# Side-chain swaps in a minibinder against an Aeromonas DUF4258 protein

The target is a DUF4258 domain-containing protein from Aeromonas, and the sequence used here may be just one domain of it. Its binding site pairs a helical face with a neighbouring strand and loops. A 67-residue minibinder meets this surface mainly through its first helix and second strand.

Target sequence: MKMELSDKVRLAEQVSRQMARSQCRVLSAKLGFASPMLEVDKPPPGLRDKAFEIKEIIGSQVNMAYVANVDGCRVIWRTISLNKQ

Starting binder: NRIKIVAYDPGMTVPKMLKILRKIVKDLKKQGVDLDNADESFLDDGEKVTFSIKTDQVEVEVIVLLN

Co-folded model of the target and the binder:
């Protein structure tokens, strides 16, 4: 079922507060998709084992992105490749 | 029709900005504004929290400075 904007905003706000309570900073929110999408700065507790892994290749850097669903809202976080190589 | 708002609030976050958007969306719906094609984004870059919404009828940018 396609969510109206008001439903997406309500869901995104609720999940973003849950992320903040788990000490995750919400870096961005995008509501233009069928489901709201939140990017956070680190893995939320309990979501790591439920996340899908996506390999991102940006130039010569290989990063992992993780996507989990929380109540119909997608939560994304990325591991930062170290430039110590 | 373009609206740009600049404010200062070192306590601003994306969750708080989303709460404000809930109120704005309710008001726009009462006025009959079509929000189905709206393009919305929020960003926290550590210096500011930015909200943008663009529709066929209006563009709004809200910038809240954190420092």
């Amino acid at each position: 079922m396609k969510m109206e904007l008001s439903d997406k905003v309500r869901l995104a706000e609720q999940v973003s507060r849950q992320m903040a309570r788990s000490q995750c900073r919400v870096l961005s929110a995008k509501l233009g998709f069928a489901s709201p999408m939140l990017e956070v700065d680190k893995p939320p507790p309990g979501l790591r084992d439920k996340a899908f892994e996506i390999k991102e290749i940006i130039g010569s850097q290989v990063n992992m992105a993780y996507v989990a669903n929380v109540d119909g809202c997608r939560v994304i976080w990325r591991t930062i490749s170290l430039n110590k190589q | 029709n373009r609206i740009k708002i600049v404010a200062y609030d070192p306590g601003m976050t994306v969750p708080k900005m989303l709460k404000i958007l809930r109120k704005i969306v309710k008001d726009l719906k009462k006025q009959g504004v079509d929000l189905d094609n709206a393009d919305e984004s929020f960003l926290d870059d550590g210096e500011k929290v930015t909200f943008s919404i663009k529709t066929d009828q209006v563009e709004v940018e809200v910038i809240v400075l954190l420092n």

All structures and binding outcomes here are computed predictions, not laboratory measurements. Each variant is made from the best design so far, the incumbent, and compared with it.

## Variant 1: E40A

Binder Glu40, on the second strand, touches target Leu5 and Leu31 and shares a backbone hydrogen bond with Leu31. Alanine is predicted to improve binding greatly, and this variant becomes the incumbent.

Ala40 keeps both interactions with Leu31, while binder Asp39 and Ser41 gain contacts with target Gly32 and Lys30, respectively. Removing a charge from between two leucines probably lets the strand settle more comfortably.

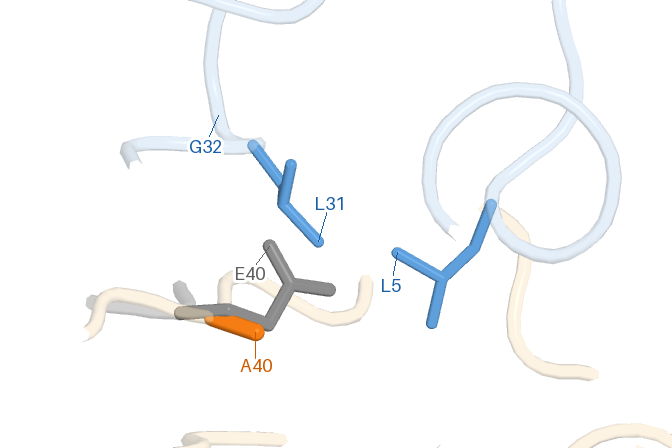
E40A with target Leu5, Leu31 and Gly32, showing the old side chain in gray, the new in orange and target residues in blue. Each close-up shows one of several predicted models, with close polar atoms joined by dashes; the discussion ignores those that don't recur across predictions.

## Variant 2: P15I

In the binder's first helix, Pro15 rests against target Ser16 and Val26. Isoleucine is expected to hurt, so proline stays.

Ile15 trades Val26 for target Arg17, and binder Lys19 now lies near that same arginine. Lost nonpolar contact and repulsion between positive charges may both contribute.

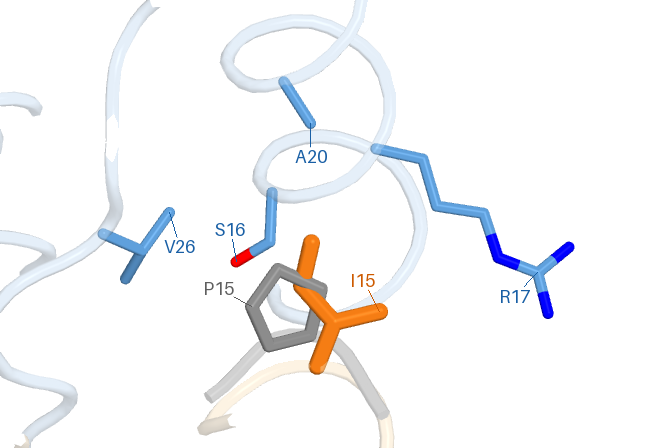
P15I with target Ser16, Arg17, Ala20 and Val26.

## Variant 3: D44L

Binder Asp44, on the second strand, forms a salt bridge with target Arg25 and a backbone hydrogen bond with target Leu27. The leucine variant is expected to be a much weaker binder and is dropped.

It has no reliable predicted placement on the target. Leucine cannot pair with arginine's charge, which suggests that the salt bridge anchors this end of the strand.

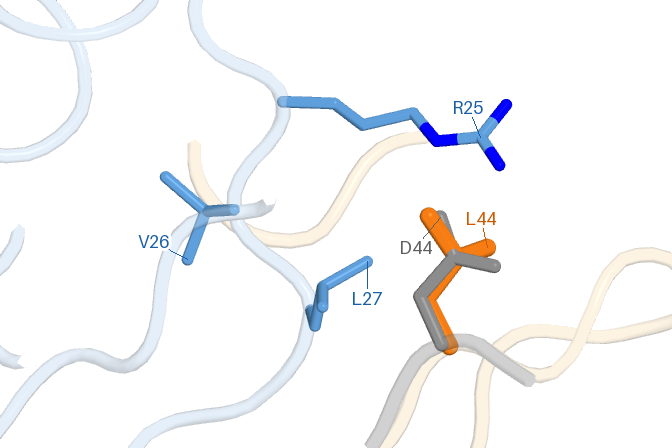
D44L with target Arg25, Val26 and Leu27.

## Variant 4: L35M

Leu35 reaches from a binder loop to target Leu5. Methionine is predicted to impair binding, and the incumbent stands.

Met35 only grazes Leu5. Its flexible, unbranched chain may fill this spot less snugly than leucine does.

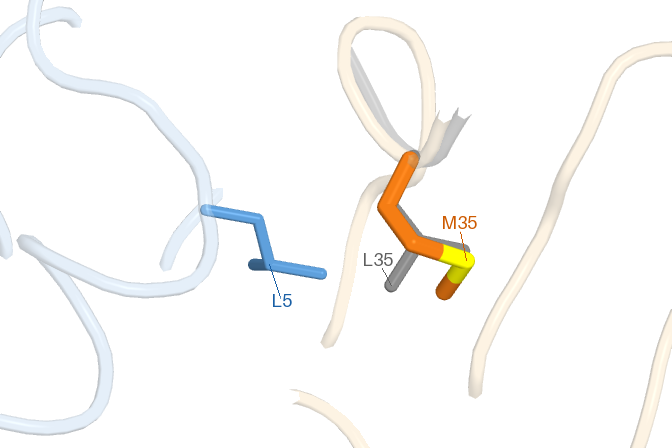
L35M beside target Leu5.

## Variant 5: R22L/F42I

Arg22, on the binder helix, touches target Val9 and the like-charged Arg10 and forms a salt bridge with Glu13. Binder Phe42, on the strand, lies against target Ala29 and Leu31. Together the swaps are expected to help, and both enter the incumbent.

Leu22 contacts target Ser6 and Val9, losing both the repulsion and the salt bridge, although binder Lys26 now sits near Arg10. Ile42 retains only the backbone hydrogen bond to Ala29, which binder Leu18 now reaches. The smaller side chains may let the surfaces fit better, but neither swap can be credited alone.

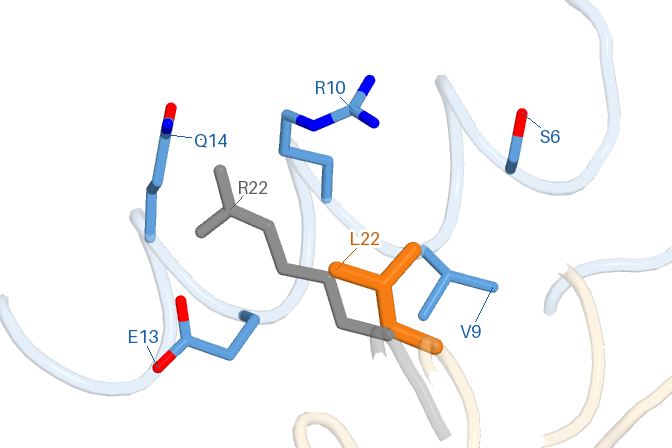
R22L with target Ser6, Val9, Arg10 and Glu13.

## Variant 6: L18M/L21G

On the binder helix, Leu18 contacts target Ala12, Glu13 and Ala29, while Leu21 contacts target Val9. The pair of swaps is predicted to impair binding and is not kept.

Met18 preserves leucine's partners, whereas Gly21 makes no consistent contact. Glycine may destabilize the helix, or methionine may fit less well; this variant cannot separate the two.

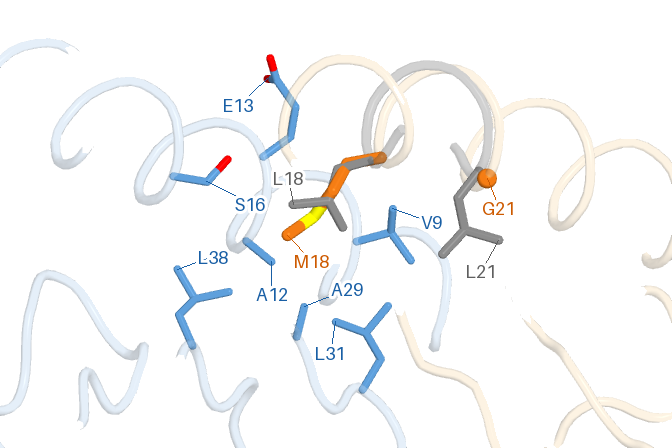
L18M/L21G with target Val9, Ala12, Glu13 and Ala29.

## Variant 7: K26L

Lys26, on the binder helix, holds its positive charge near target Arg10. Leucine leaves predicted binding about the same, so the incumbent remains.

Leu26 removes the repulsion but only brushes target Ser6 and Arg10. The position is probably too peripheral to matter much.

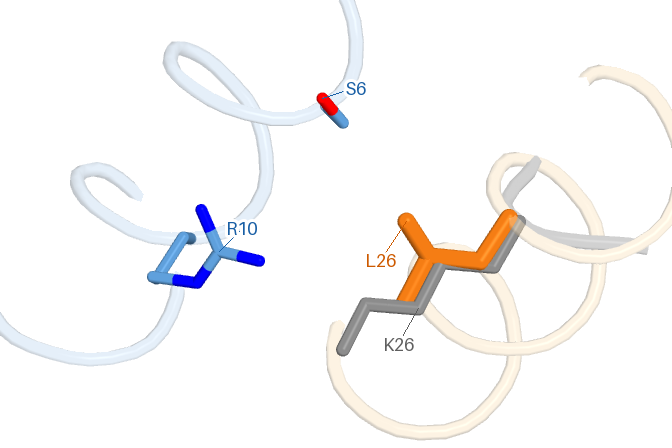
K26L with target Ser6 and Arg10.

## Variant 8: P15S/L18W

Binder Pro15 meets target Ser16 and Val26, and binder Leu18 meets target Ala12, Glu13 and Ala29. With serine and tryptophan, the design is expected to be a weaker binder and is set aside.

Ser15 hydrogen-bonds to target Arg17. Trp18 adds target Val9, Leu38 and a hydrogen bond to Ser16. However, binder Val14 loses target Val26, and binder Leu22 and Val25 lose target Ser6. The large ring may lever the helix out of position, though losing proline could also matter.

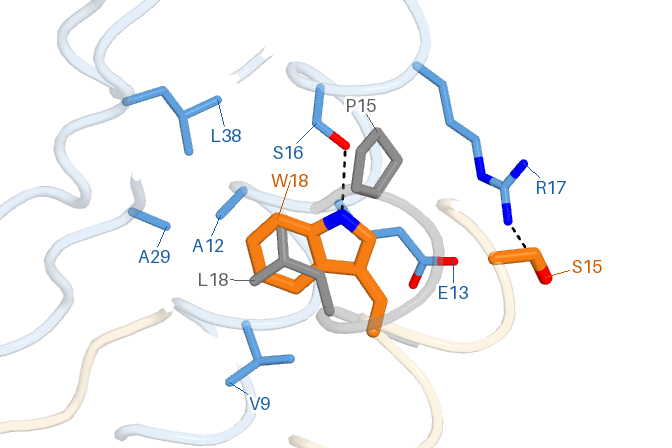
P15S/L18W with target Val9, Ala12, Ser16, Arg17 and Leu38.

## Variant 9: I42L

Binder Ile42 holds target Ala29 through a backbone hydrogen bond. Leucine is expected to make little difference, and isoleucine stays.

Leu42 keeps the bond and leans on Ala29, while binder Leu18 loses that contact. The gain and loss may simply cancel.

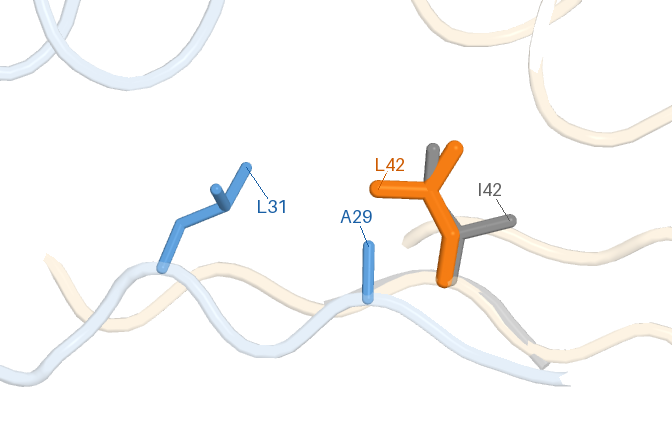
I42L with target Ala29 and Leu31.

## Variant 10: L18I

Binder Leu18 spans the target's helix and strand, touching Ala12, Glu13 and Ala29. Its isomer isoleucine is predicted to impair binding severely, so leucine is retained.

Ile18 has the same partners; elsewhere, binder Val14 gains target Ser28 and binder Leu22 loses target Ser6. These contacts do not explain so large an effect. Branching nearer the backbone may suit the helix or the available space poorly.

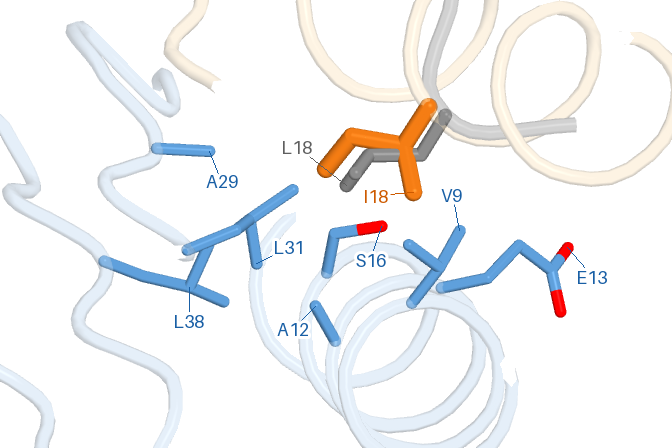
L18I with target Ala12, Glu13, Ala29 and Leu31.

## Variant 11: P15K/A40V

Binder Pro15 sits on target Ser16 and Val26, and binder Ala40 on target Leu31. These swaps are expected to hurt badly, and neither is carried forward.

Lys15 leaves Val26 for target Arg17, while Val40 keeps Leu31 and adds target Leu5. A positive side chain beside arginine, the loss of proline or extra bulk on the strand could each be responsible.

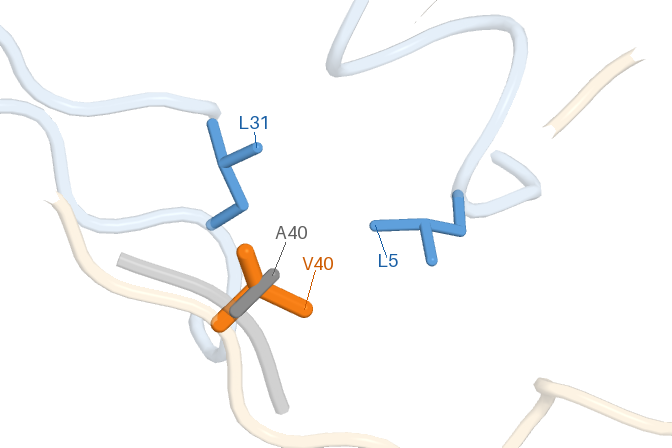
A40V with target Leu5 and Leu31.

## Variant 12: L22K

Binder Leu22 touches target Ser6 and Val9. With lysine, predicted binding is essentially unchanged, and the incumbent holds.

Lys22 contacts target Val9 and Arg10 and restores the salt bridge to Glu13. A positive charge is apparently acceptable here, so charge removal alone is unlikely to explain the R22L/F42I result.

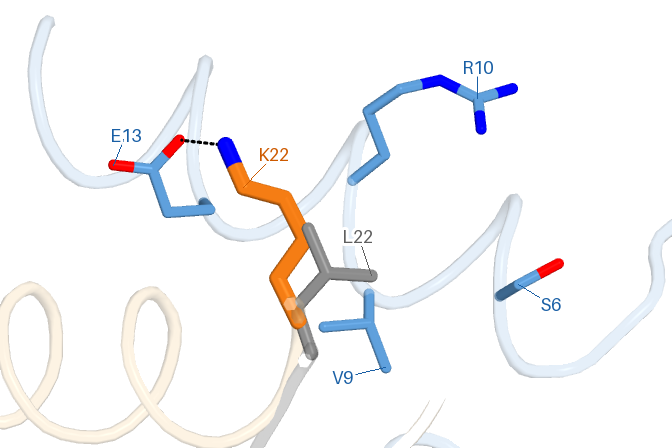
L22K with target Ser6, Val9, Arg10 and Glu13.

## Variant 13: L22F/I42T

Binder Leu22 lies against target Ser6 and Val9, and binder Ile42 pairs with the backbone of target Ala29. The variant is expected to bind about as well as the incumbent and does not replace it.

Phe22 adds contact with target Arg10, and Thr42 preserves the backbone bond. Both positions seem to allow some variety, at 42 perhaps because that bond needs no side-chain atoms.

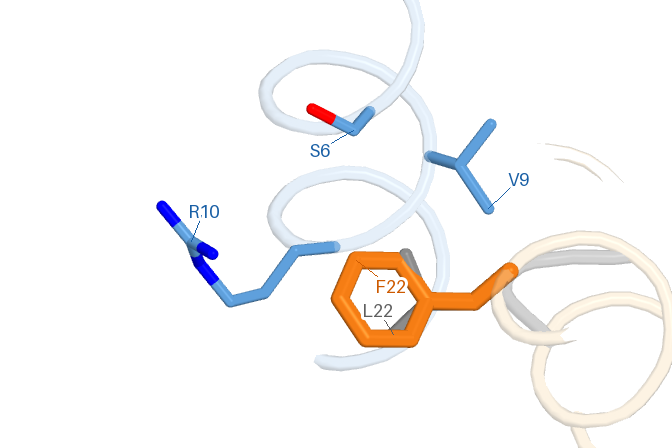
L22F with target Ser6, Val9 and Arg10.

## Variant 14: K19Y

Lys19, on the binder helix, rests on target Glu13. Tyrosine is predicted to be neutral for binding and is not adopted.

Tyr19 touches the same glutamate, suggesting that this contact depends little on lysine's charge.

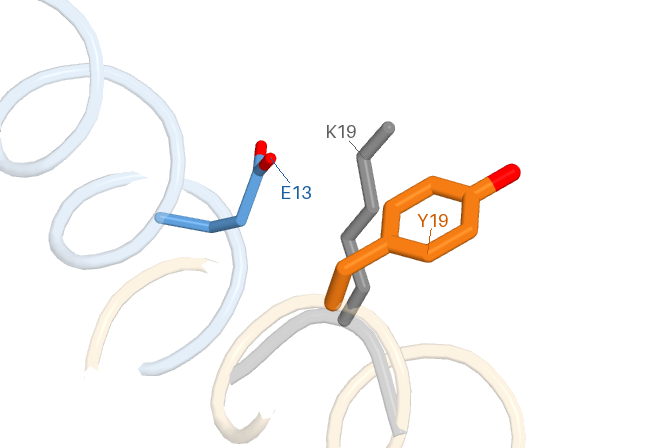
K19Y beside target Glu13.

## Variant 15: I42Y/G46E

Binder Ile42 bonds to the backbone of target Ala29, while Gly46, in a binder loop, scarcely reaches target Arg25. The double swap is expected to give a far weaker binder and is discarded.

The predicted complex is too uncertain to read contacts from. Tyrosine may crowd the strand pairing, although the similar phenylalanine fits in the starting design, or the loop may need glycine's flexibility.

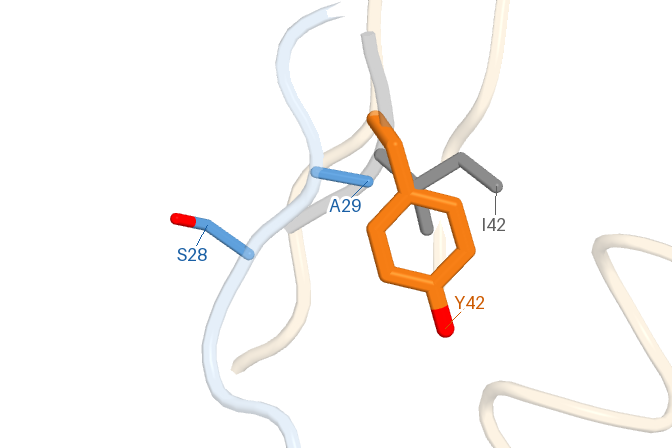
I42Y with target Ser28 and Ala29.

## Variant 16: D36E

Asp36, in a binder loop, makes only glancing contact with target Lys2. Glutamate is expected neither to help nor to hurt, so aspartate stays.

The longer Glu36 forms a salt bridge with Lys2. Such a pair near a chain end may add little because water competes for both charges.

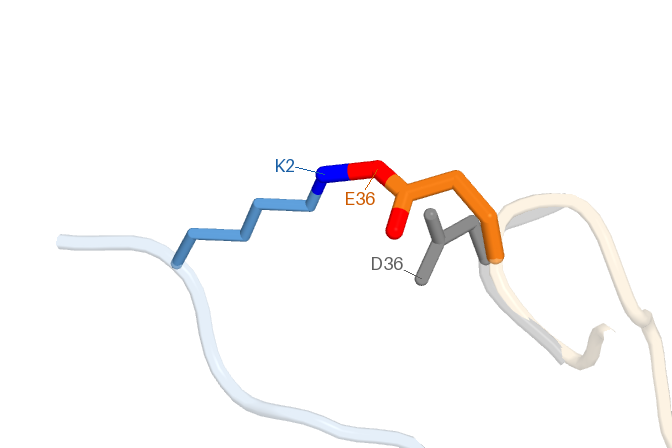
D36E beside target Lys2.

## Variant 17: L21A

Leu21, on the binder helix, presses against target Val9. Alanine is predicted to improve binding, and the swap joins the incumbent.

Ala21 hardly reaches Val9, but binder Leu18 gains target Leu31. Trimming the side chain may let the helix seat better. Unlike the glycine in L18M/L21G, alanine also favors helix formation.

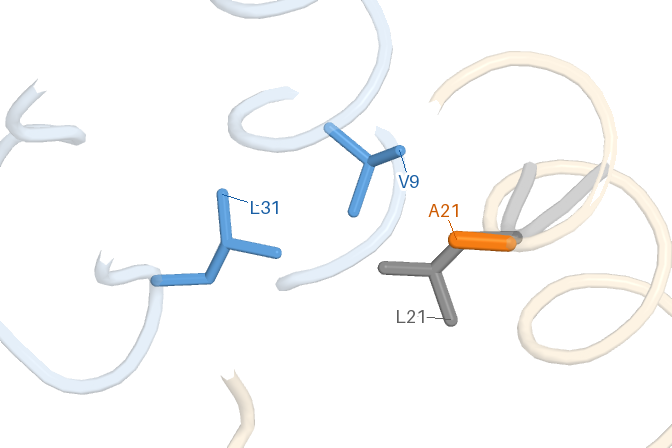
L21A with target Val9 and Leu31.

## Variant 18: K29E

Lys29, on the binder helix, forms a salt bridge with target Glu4. Reversing its charge leaves predicted binding much as it is, and lysine remains.

Glu29 faces a like charge in Glu4 but hydrogen-bonds to the backbone and side chain of target Ser6. Binder Asp36 also pairs with target Lys2. These gains plausibly offset the loss.

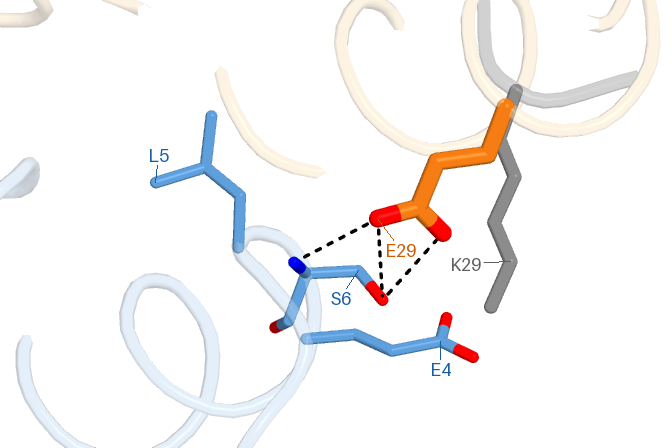
K29E with target Glu4, Leu5 and Ser6.

## Variant 19: V14Y

Val14, early in the binder helix, nestles against target Val26. Tyrosine is predicted to impair binding sharply, and valine is kept.

No dependable arrangement of the complex emerges. The aromatic ring is probably too large for the space beside the target's strand.

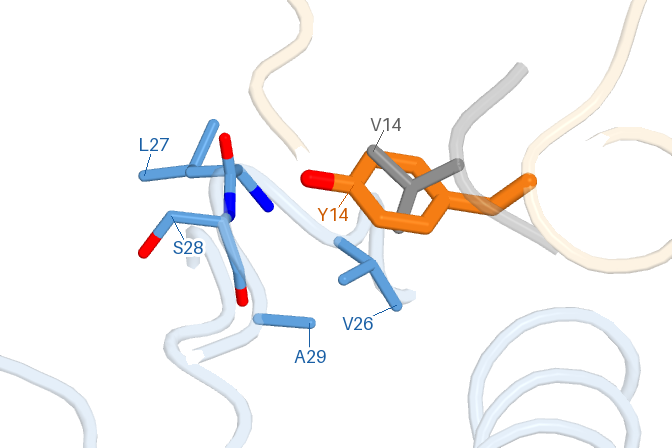
V14Y with target Val26, Leu27, Ser28 and Ala29.

## The final design: L21A/R22L/E40A/F42I

Variant 17 is the best overall. It has a confidently modelled interface and is expected to be a much stronger binder than the starting design.

Final binder: NRIKIVAYDPGMTVPKMLKIALKIVKDLKKQGVDLDNADASILDDGEKVTFSIKTDQVEVEVIVLLN

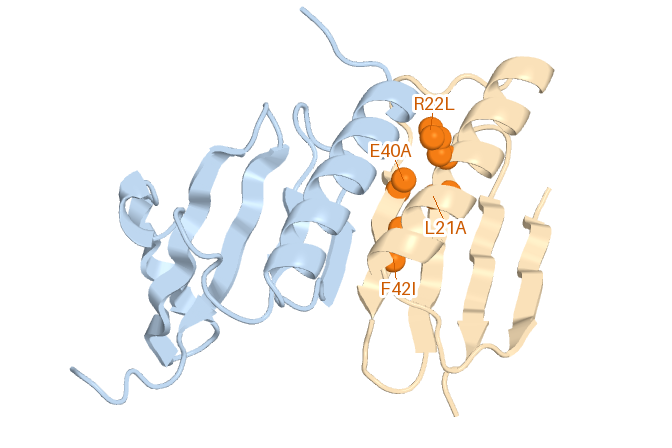
The whole final complex, with the target in pale blue, the binder in pale orange and side chains that differ from the start as orange spheres.

## What this target wants from a binder

The predictions favor a binder strand whose positions 40, 42 and 44 form backbone hydrogen bonds with target Leu31, Ala29 and Leu27. They prefer a small, uncharged alanine at 40 and an aspartate at 44 facing target Arg25. Position 42 accepts medium-sized side chains such as isoleucine or leucine.

On the binder helix, they favor compact Val14 and Pro15 against target Val26, leucine at 18 between the target's helix and strand, and alanine at 21. Binder Val25 and the loop's Leu35 cover target Leu5. Binder positions 19, 22, 26, 29 and 36 tolerate the alternatives tried.

The predictions argue against glutamate at binder position 40, tyrosine at 14, isoleucine at 15 or 18, methionine at 35 and leucine at 44. Glycine at 21, tryptophan at 18, valine at 40, tyrosine at 42 and glutamate at 46 are suspect, but appear only in double swaps. Overall, predicted binding seems to depend more on side chains that fit the space than on added contacts.